# Nanobody design against dTDP-4-dehydrorhamnose 3,5-epimerase

Target, bacterial dTDP-4-dehydrorhamnose 3,5-epimerase: MGDIMDFEVSTLLKHNDHRGYLVEFLKAADLQDHNKQFGQIYYVTFNQKDIIRGNHYHKLTEEWFGVLFGSLQVVLQDVNTNERKIFELHSSEDEFIRLRIGKEIAHAFKCLGESAILLDYANKEYDYGDTDRFPYILLEE

Starting nanobody, numbered sequentially along the chain: QVQLVESGGGLVQPGRSLRLSCAASGYDIEYSISAWYRQAPGKQRELVASIGVSGTTTYADSVKGRFTISRDNGKNTVYLQMNSLKPEDTAVYYCNVFSPSYWGQGTQVTVSS

Predicted structure:
Amino acid sequence: MGDIMDFEVSTLLKHNDHRGYLVEFLKAADLQDHNKQFGQIYYVTFNQKDIIRGNHYHKLTEEWFGVLFGSLQVVLQDVNTNERKIFELHSSEDEFIRLRIGKEIAHAFKCLGESAILLDYANKEYDYGDTDRFPYILLEE
Amino acid sequence: QVQLVESGGGLVQPGRSLRLSCAASGYDIEYSISAWYRQAPGKQRELVASIGVSGTTTYADSVKGRFTISRDNGKNTVYLQMNSLKPEDTAVYYCNVFSPSYWGQGTQVTVSS
């Protein structure tokens, strides 16, 4: 009946040993279309508490996020239905959390501790001539 | 606005049970770790129990086997079932979503004979 908000929270195993841990963040098998081209991997840093990043949505791009260090508040909003989700991702949990954000889901991240690192895989390469980024303010300083 | 409303505290005799509730609004507990903390007079606030996104739980050694954290995602509510209560469990209990920014007002639990 109503639209289902297009995001997914997955728990991934941290493979621990005496040196640290390993996470298999994203594999080809996790993607629905094995013929899709490789997009782009990047990461972004937050250098103090309350720093905000995001505040946009995409019309063509899906993204898979993971917090590599620190803790972030996440705000999501479906731009068509205005349904909103607010939660937190913490790198210190026993499990690694992967967050997939689909098309037309606005998102913003706020640093909760002293610093954070956010990993991002986008299924499309960033195009500086046509960015596929649409401003949408969810969090303000 | 995020709001956490704690309830279920009270005065009970040793060996009795209480169930604490924390109803959240403006925040989705399903996608985050949730926790209960407690603070006894003159002591620092300590973590009592946590429940992660997958439902994995952790407990302080002092409450293992006696306390159970749980949640109902449909009601957006986190619970702490406290069995076999001891005088040492006397404290103000706080619900938290693992972030220092969203604390409830706390609910007093007093265990006294």

All structures and binding outcomes here are computed, and none has been tested by experiment.

## CDR1 and CDR3 against the target's strands

Step 1 introduces p.Tyr27Ile and p.Tyr31Met into the template, the best design so far. In the binder's CDR1, Tyr27 rests on target Phe87 and Glu88, while Tyr31 covers target Phe7, Val9, Lys85 and Phe87. Predicted affinity decreases sharply, and the template stays. No reliable pose emerges. Aliphatic side chains may be poor substitutes for broad rings here, though either mutation could be responsible.

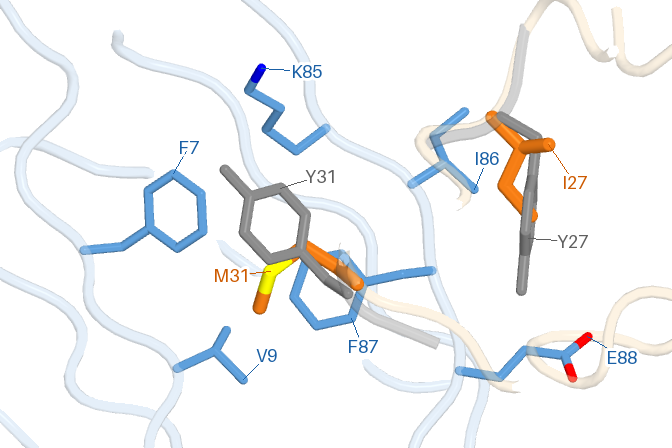
Close-up of p.Tyr27Ile and p.Tyr31Met overlaid on the template's pose, with old side chains gray, new ones orange and target residues, including Phe7, Val9, Phe87 and Glu88, blue. Here and below, any dashes link polar atoms that lie close in one sampled model; the description keeps to bonds found in a majority of the models.

Step 2 makes p.Ser32Leu, replacing a CDR1 serine that hydrogen-bonds to the backbone of target Glu88. The result is a large predicted loss, and the mutation is dropped. The complex cannot be modelled with confidence. Leucine has no hydroxyl to make that bond, and in this template apparently nothing compensates.

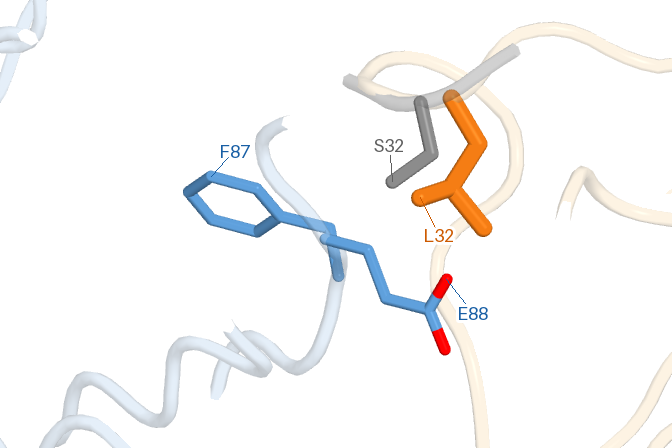
Position 32 with p.Ser32Leu, beside target Phe87 and Glu88.

Step 3 changes CDR3 with p.Phe98Ile and p.Ser99Val. Phe98 lies against target His90, and Ser99 hydrogen-bonds to target Glu88. The pair is predicted to be very harmful and is discarded. The binder's placement becomes uncertain, perhaps because a ring and a hydroxyl give way together to branched, nonpolar side chains.

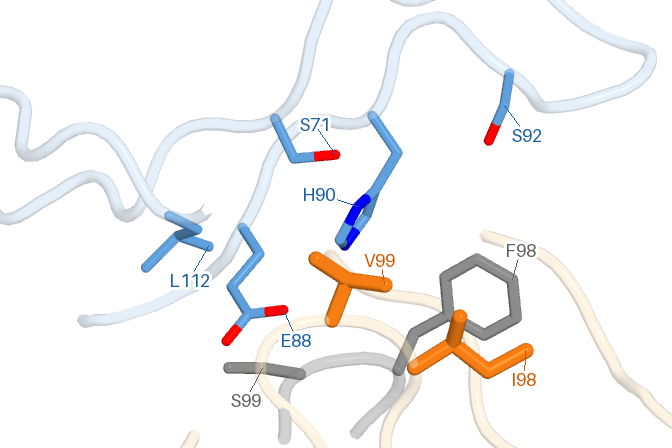
The CDR3 mutations p.Phe98Ile and p.Ser99Val near target Glu88, His90 and Ser92.

Step 4 combines p.Tyr27Asp with p.Asp28Ser. Next to Tyr27 and its contacts with target Phe87 and Glu88, the binder's Asp28 leans on target Lys85 and hydrogen-bonds to the Ile86 backbone through both main chain and side chain. The predicted effect is strongly negative, so the template is retained. There is no dependable pose to inspect, but losing the ring, adding an acid near Glu88 and shortening residue 28 could all contribute.

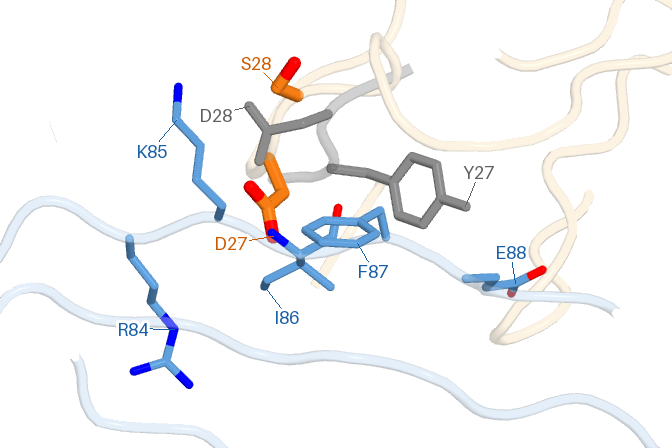
Overlay of p.Tyr27Asp and p.Asp28Ser on the template's pose, along target Arg84 to Glu88.

## The acidic loop and its neighboring strands

Step 5 brings in p.Ile33Lys and p.Thr58Lys. Ile33 in CDR1 contacts target Glu93, while Thr58 in CDR2 only grazes target Asp94. Predicted affinity increases, and this variant becomes the template. Lys33 still lies against Glu93, and Lys58 forms a salt bridge with Asp94. Long, positive side chains plausibly suit a loop carrying Glu93, Asp94 and Glu95, although neither lysine is tested alone.

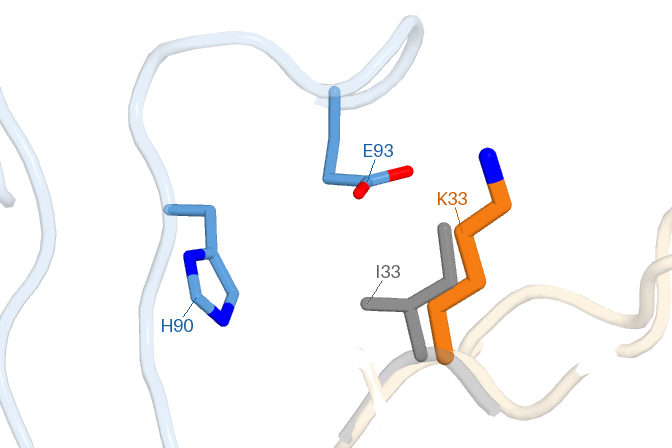
The p.Ile33Lys mutation with target His90 and Glu93.

Step 6 tests p.Tyr27Trp and p.Ser54Tyr. Tyr27 sits on target Phe87 and Glu88; Ser54, in CDR2, touches target Thr11 and hydrogen-bonds to Glu95. A large predicted loss leaves the template in place. No convincing complex forms in the model. Both replacements are bulkier, so crowding at either site is a possible cause.

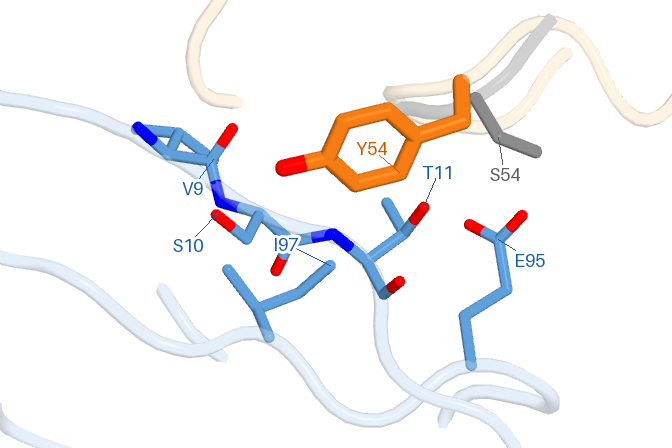
The p.Ser54Tyr mutation overlaid on the template's pose, near target Thr11, Glu95 and Ile97.

Step 7 joins p.Ser32Leu, p.Ser34Met and p.Gly52Leu. Ser32 bonds to the backbone of target Glu88, whereas Ser34 and Gly52 make no lasting target contact. Together they give a predicted gain and are all carried forward. Leu32 packs against target Phe87 and Glu88, Leu52 reaches Asp94 and Glu95, and Met34 stays out of contact. The binder's Tyr27 trades its Phe87 contact for Ile86 and gains a hydrogen bond to Glu88.

Added packing may account for the gain. Since p.Ser32Leu alone is harmful in the predictions for step 2, its effect may depend on the new lysines or its companions here, or those companions may simply outweigh it.

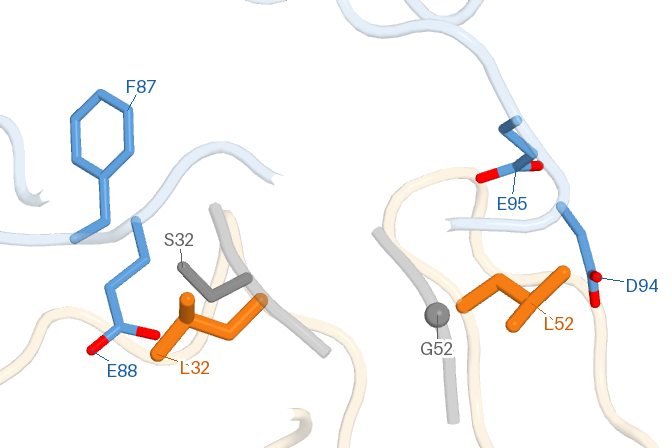
The mutations p.Ser32Leu and p.Gly52Leu with target Phe87, Glu88, Asp94 and Glu95.

Step 8 pairs p.Val53Leu with p.Phe98Tyr. Val53 in CDR2 nestles against target Thr11 and Ile97, and Phe98 against target His90. Predicted affinity decreases, and neither mutation is kept. Leu53 preserves valine's contacts and adds a backbone hydrogen bond to target Glu95. Tyr98 makes a backbone hydrogen bond to His90 and touches Ser92, while Tyr27 picks up target Gln73. These added contacts do not explain the loss.

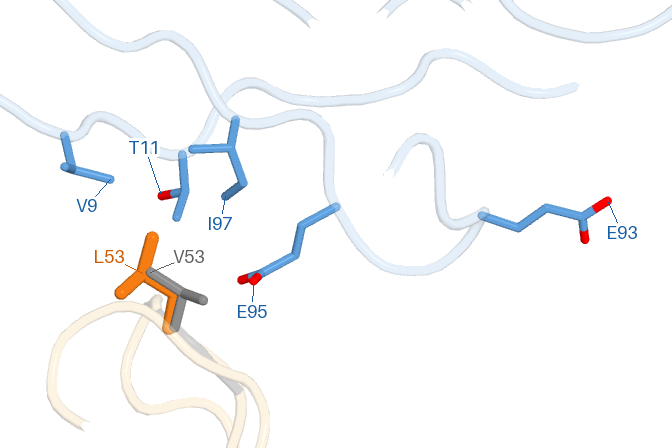
The p.Val53Leu mutation among target Thr11, Glu95 and Ile97.

## The edges of CDR2 and CDR3

Step 9 applies p.Thr56Arg to a CDR2 residue that just brushes target Glu95. The mutation is predicted to be harmless but no help, so the template keeps threonine. Arg56 finds no stable partner, which suggests that positive charge near the acidic loop needs a position from which it can engage.

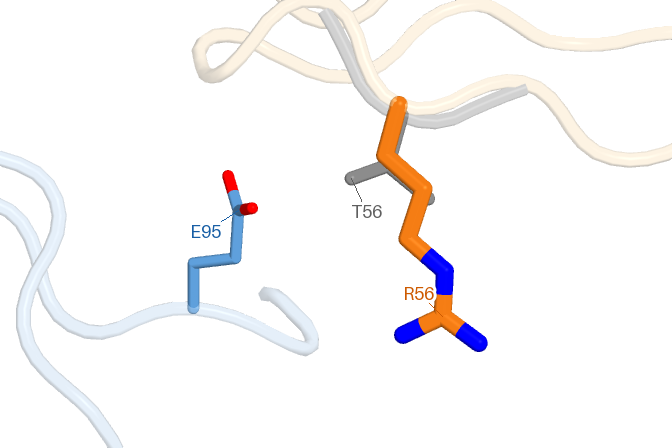
Position 56 with p.Thr56Arg, shown with target Glu95.

Step 10 makes p.Pro100Ser in CDR3, where proline has no persistent contact with the target. The predicted effect is positive, and serine joins the template. Ser100 itself only skims target Glu88, but Ser99 now packs on His90 and Tyr27 regains Phe87. The benefit is probably indirect: removing proline's backbone constraint may let nearby residues settle against the target.

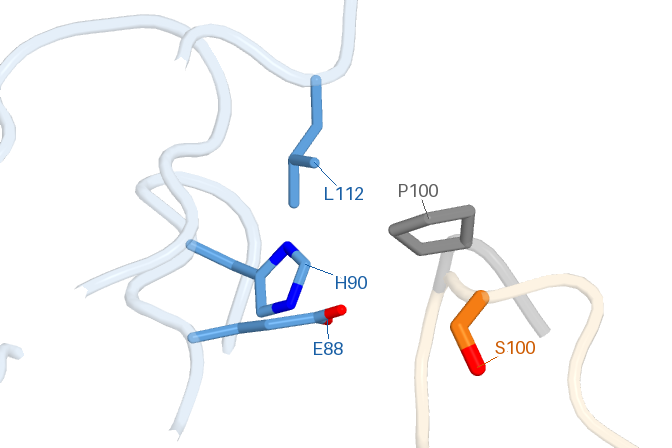
The p.Pro100Ser mutation near target Glu88, His90 and Leu112.

## The Lys85 to Glu88 strand and the CDR2 contacts

Step 11 introduces p.Asp28Gly, removing the side chain that touches target Lys85 and hydrogen-bonds to the Ile86 backbone. Predicted affinity falls steeply, and aspartate stays. The model no longer settles on a pose. Glycine could still pair through its main chain, so the missing side chain or the extra flexibility is the likely cause.

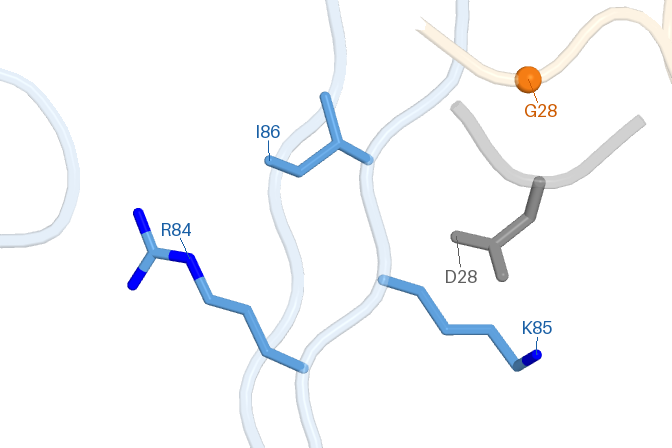
The p.Asp28Gly mutation beside target Arg84, Lys85 and Ile86.

Step 12 combines p.Lys33Arg, p.Leu52Gly and p.Lys58Thr. In the template, Lys33 lightly touches target Glu93 and Asp94, Leu52 rests on Glu95, and Lys58 pairs with Asp94. The set is predicted to be very harmful and is not adopted. Arg33 packs on Glu93 and forms its own salt bridge with Asp94, but positions 52 and 58 disengage, and Ser54 loses its backbone hydrogen bond to Glu95. A bridge from CDR1 seemingly cannot make up for CDR2's weaker hold on the loop.

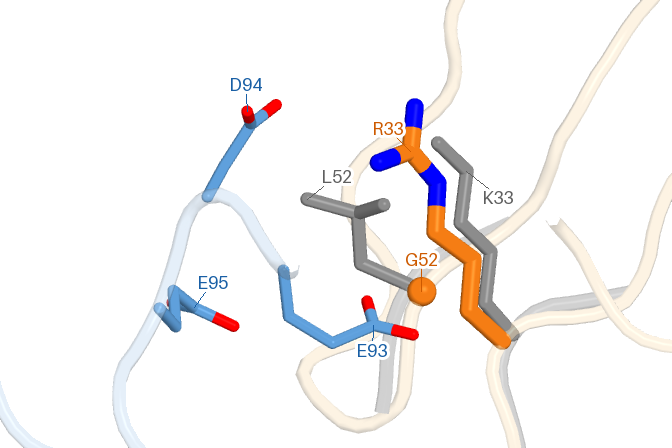
The mutations p.Lys33Arg and p.Leu52Gly at target Glu93, Asp94 and Glu95.

Step 13 tests p.Tyr27Asn alone. By now Tyr27 hydrogen-bonds to target Gln73 and Glu88 and lies across Ile86, Phe87 and Glu88. The predicted loss is large, so tyrosine remains. Asn27 keeps only the Ile86 contact, and Ser99 leaves target His90, although Val53 gains a backbone hydrogen bond to Glu95. Asparagine is polar, but probably lacks the reach and flat surface to replace tyrosine.

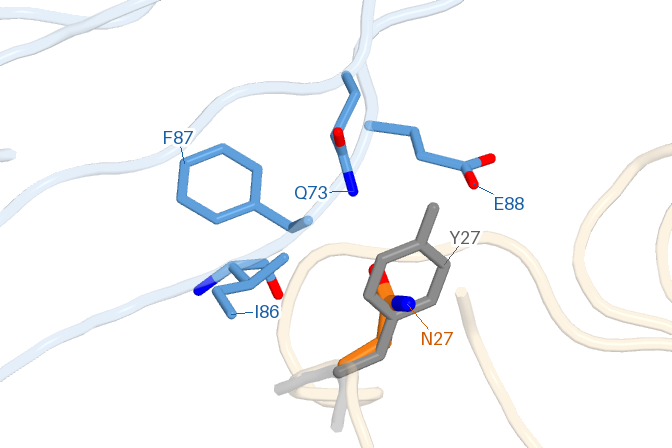
The p.Tyr27Asn mutation with target Gln73, Ile86, Phe87 and Glu88.

Step 14 enlarges two side chains with p.Tyr31Trp and p.Val53Leu. Tyr31 covers target Phe7, Val9 and Phe87, and Val53 meets Thr11 and Ile97. The predicted effect is strongly negative, and both are set aside. No trustworthy pose results. Leu53 still allows one in step 8, which casts suspicion on the bulk of tryptophan, though the variants differ elsewhere too.

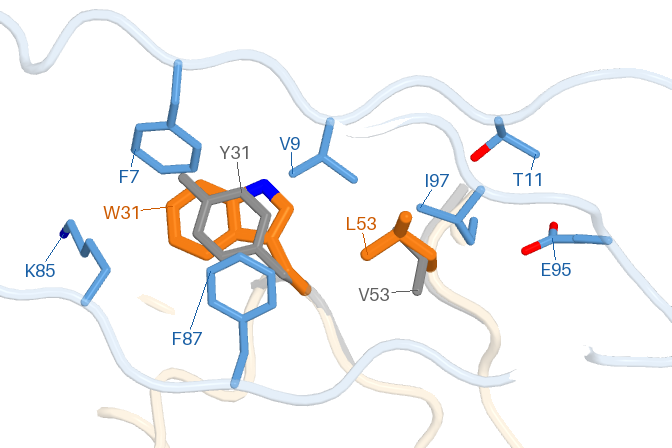
The mutations p.Tyr31Trp and p.Val53Leu against target Phe7, Val9, Thr11, Phe87 and Ile97.

Step 15 makes p.Val53Pro and p.Lys58Ala, altering the contact with target Thr11 and Ile97 and the salt bridge to Asp94. Predicted affinity decreases greatly; the template is unchanged. Pro53 touches only Ile97, Ala58 has no steady contact, and Ser54 again loses its backbone bond to Glu95. The shared loss of Lys58 with step 12 suggests that it steadies CDR2, but proline may also distort the loop.

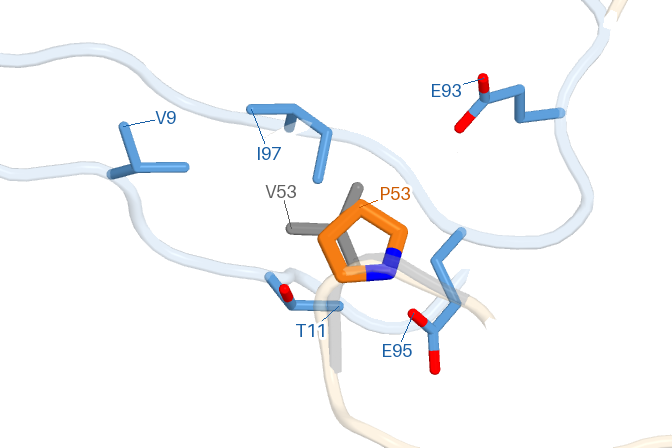
The p.Val53Pro mutation near target Thr11, Glu95 and Ile97.

Step 16 pairs p.Tyr27Glu with p.Leu52Met. Tyr27 spans target Gln73 and Ile86 to Glu88, while Leu52 contacts Glu95. This brings a large predicted loss and is not carried forward. Glu27 keeps the packing and the Gln73 hydrogen bond, but loses the bond to Glu88 and puts a like charge close to it. Met52 touches both Asp94 and Glu95, so repulsion at position 27 is the more evident suspect.

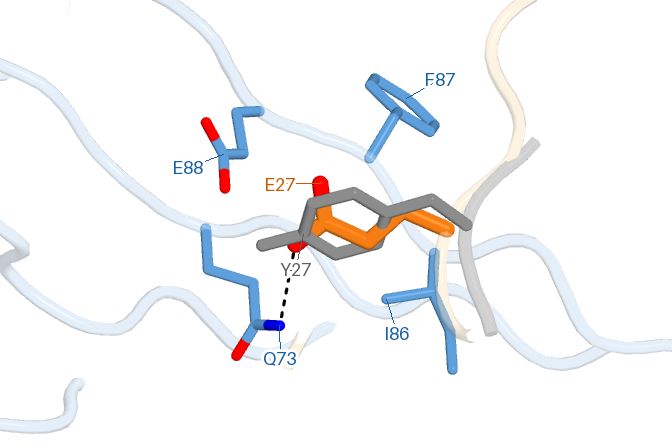
The p.Tyr27Glu mutation facing target Gln73, Ile86, Phe87 and Glu88.

Step 17 applies p.Asp28Asn, p.Tyr31Ser and p.Lys58Ser. The original residues engage, respectively, target Lys85 and Ile86, the patch of Phe7, Val9 and Phe87, and Asp94. The combination is predicted to be severely harmful, and the template stands. The binder has no well-defined placement. With two charges and a ring removed at once, no single cause can be assigned.

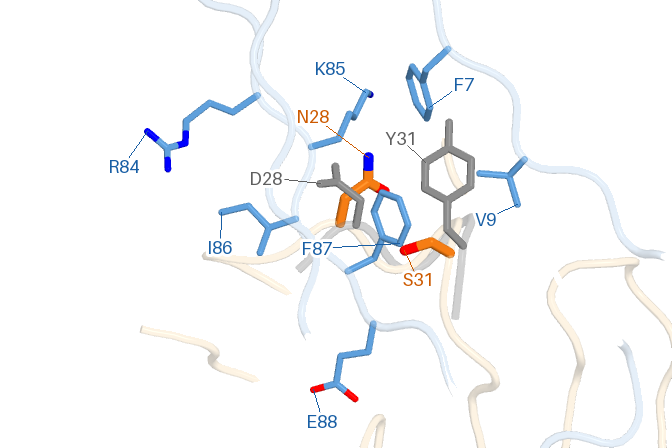
Overlay of p.Asp28Asn and p.Tyr31Ser on the template's pose, with target Phe7, Val9, Lys85, Ile86 and Phe87.

Step 18 combines p.Ser54Thr, p.Thr56Ile and p.Phe98Tyr. Ser54 touches target Thr11 and bonds to Glu95 through backbone and side chain, Thr56 grazes Glu95, and Phe98 now rests on Glu93. Predicted affinity drops markedly, and the variant is dropped. Thr54 keeps Thr11 and the backbone bond but loses the side-chain bond, Ile56 makes no steady contact, and Val53 slips off Thr11. Tyr98 only brushes target His90 and Ser92. Threonine's methyl group may disturb CDR2, but Tyr98 also accompanies the predicted loss in step 8.

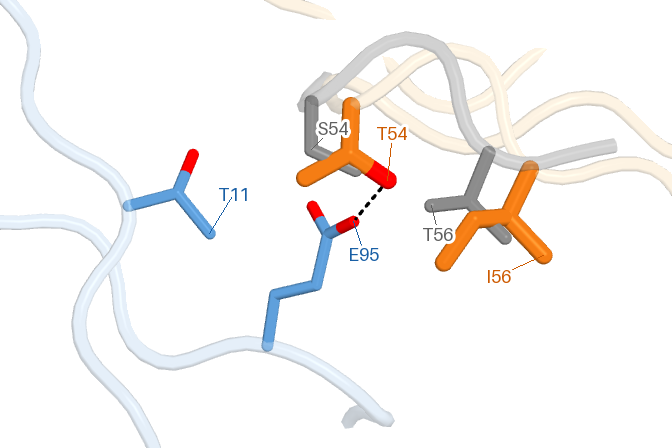
The mutations p.Ser54Thr and p.Thr56Ile with target Thr11 and Glu95.

## The whole interface

The best design is the template from step 10, carrying p.Ser32Leu, p.Ile33Lys, p.Ser34Met, p.Gly52Leu, p.Thr58Lys and p.Pro100Ser. It shows a large predicted gain over the start, with moderate confidence in the modelled interface.

Final nanobody: QVQLVESGGGLVQPGRSLRLSCAASGYDIEYLKMAWYRQAPGKQRELVASILVSGTTKYADSVKGRFTISRDNGKNTVYLQMNSLKPEDTAVYYCNVFSSSYWGQGTQVTVSS

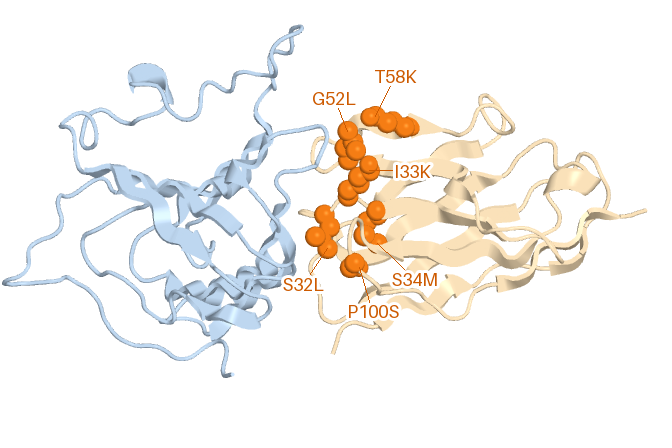
The final complex, with the target pale blue, the binder pale orange and side chains that differ from the start as orange spheres.

Along the target's strands, the predictions favor keeping the binder's Tyr27 and Asp28, the positions best supported by single mutations. Tyr27 supplies a ring over Ile86 to Glu88 and hydrogen bonds to Gln73 and Glu88, while Asp28 holds the Ile86 backbone beside Lys85. Tyr31 appears to suit the hydrophobic patch of Phe7, Val9 and Phe87. Leu32 adds packing, but appears in a predicted gain only alongside other mutations.

Around the target's acidic loop, the predictions favor binder Lys58 paired with Asp94, introduced together with Lys33, and Leu52 against Glu95. A compact Val53 fits Thr11 and Ile97, and a small Ser54 hydrogen-bonds to Glu95. In CDR3, they favor Phe98 against Glu93, Ser99 against His90, and serine over proline at position 100.

The predictions argue against shrinking binder residue 27 or stripping the side chain from 28. On the less certain evidence of combined mutations, they also disfavor an acid near target Glu88, tryptophan at binder 27 or 31, larger side chains at 53 or 54, tyrosine at 98, and losing Lys58. Extra positive charge without a partner, as at position 56, brings no predicted benefit.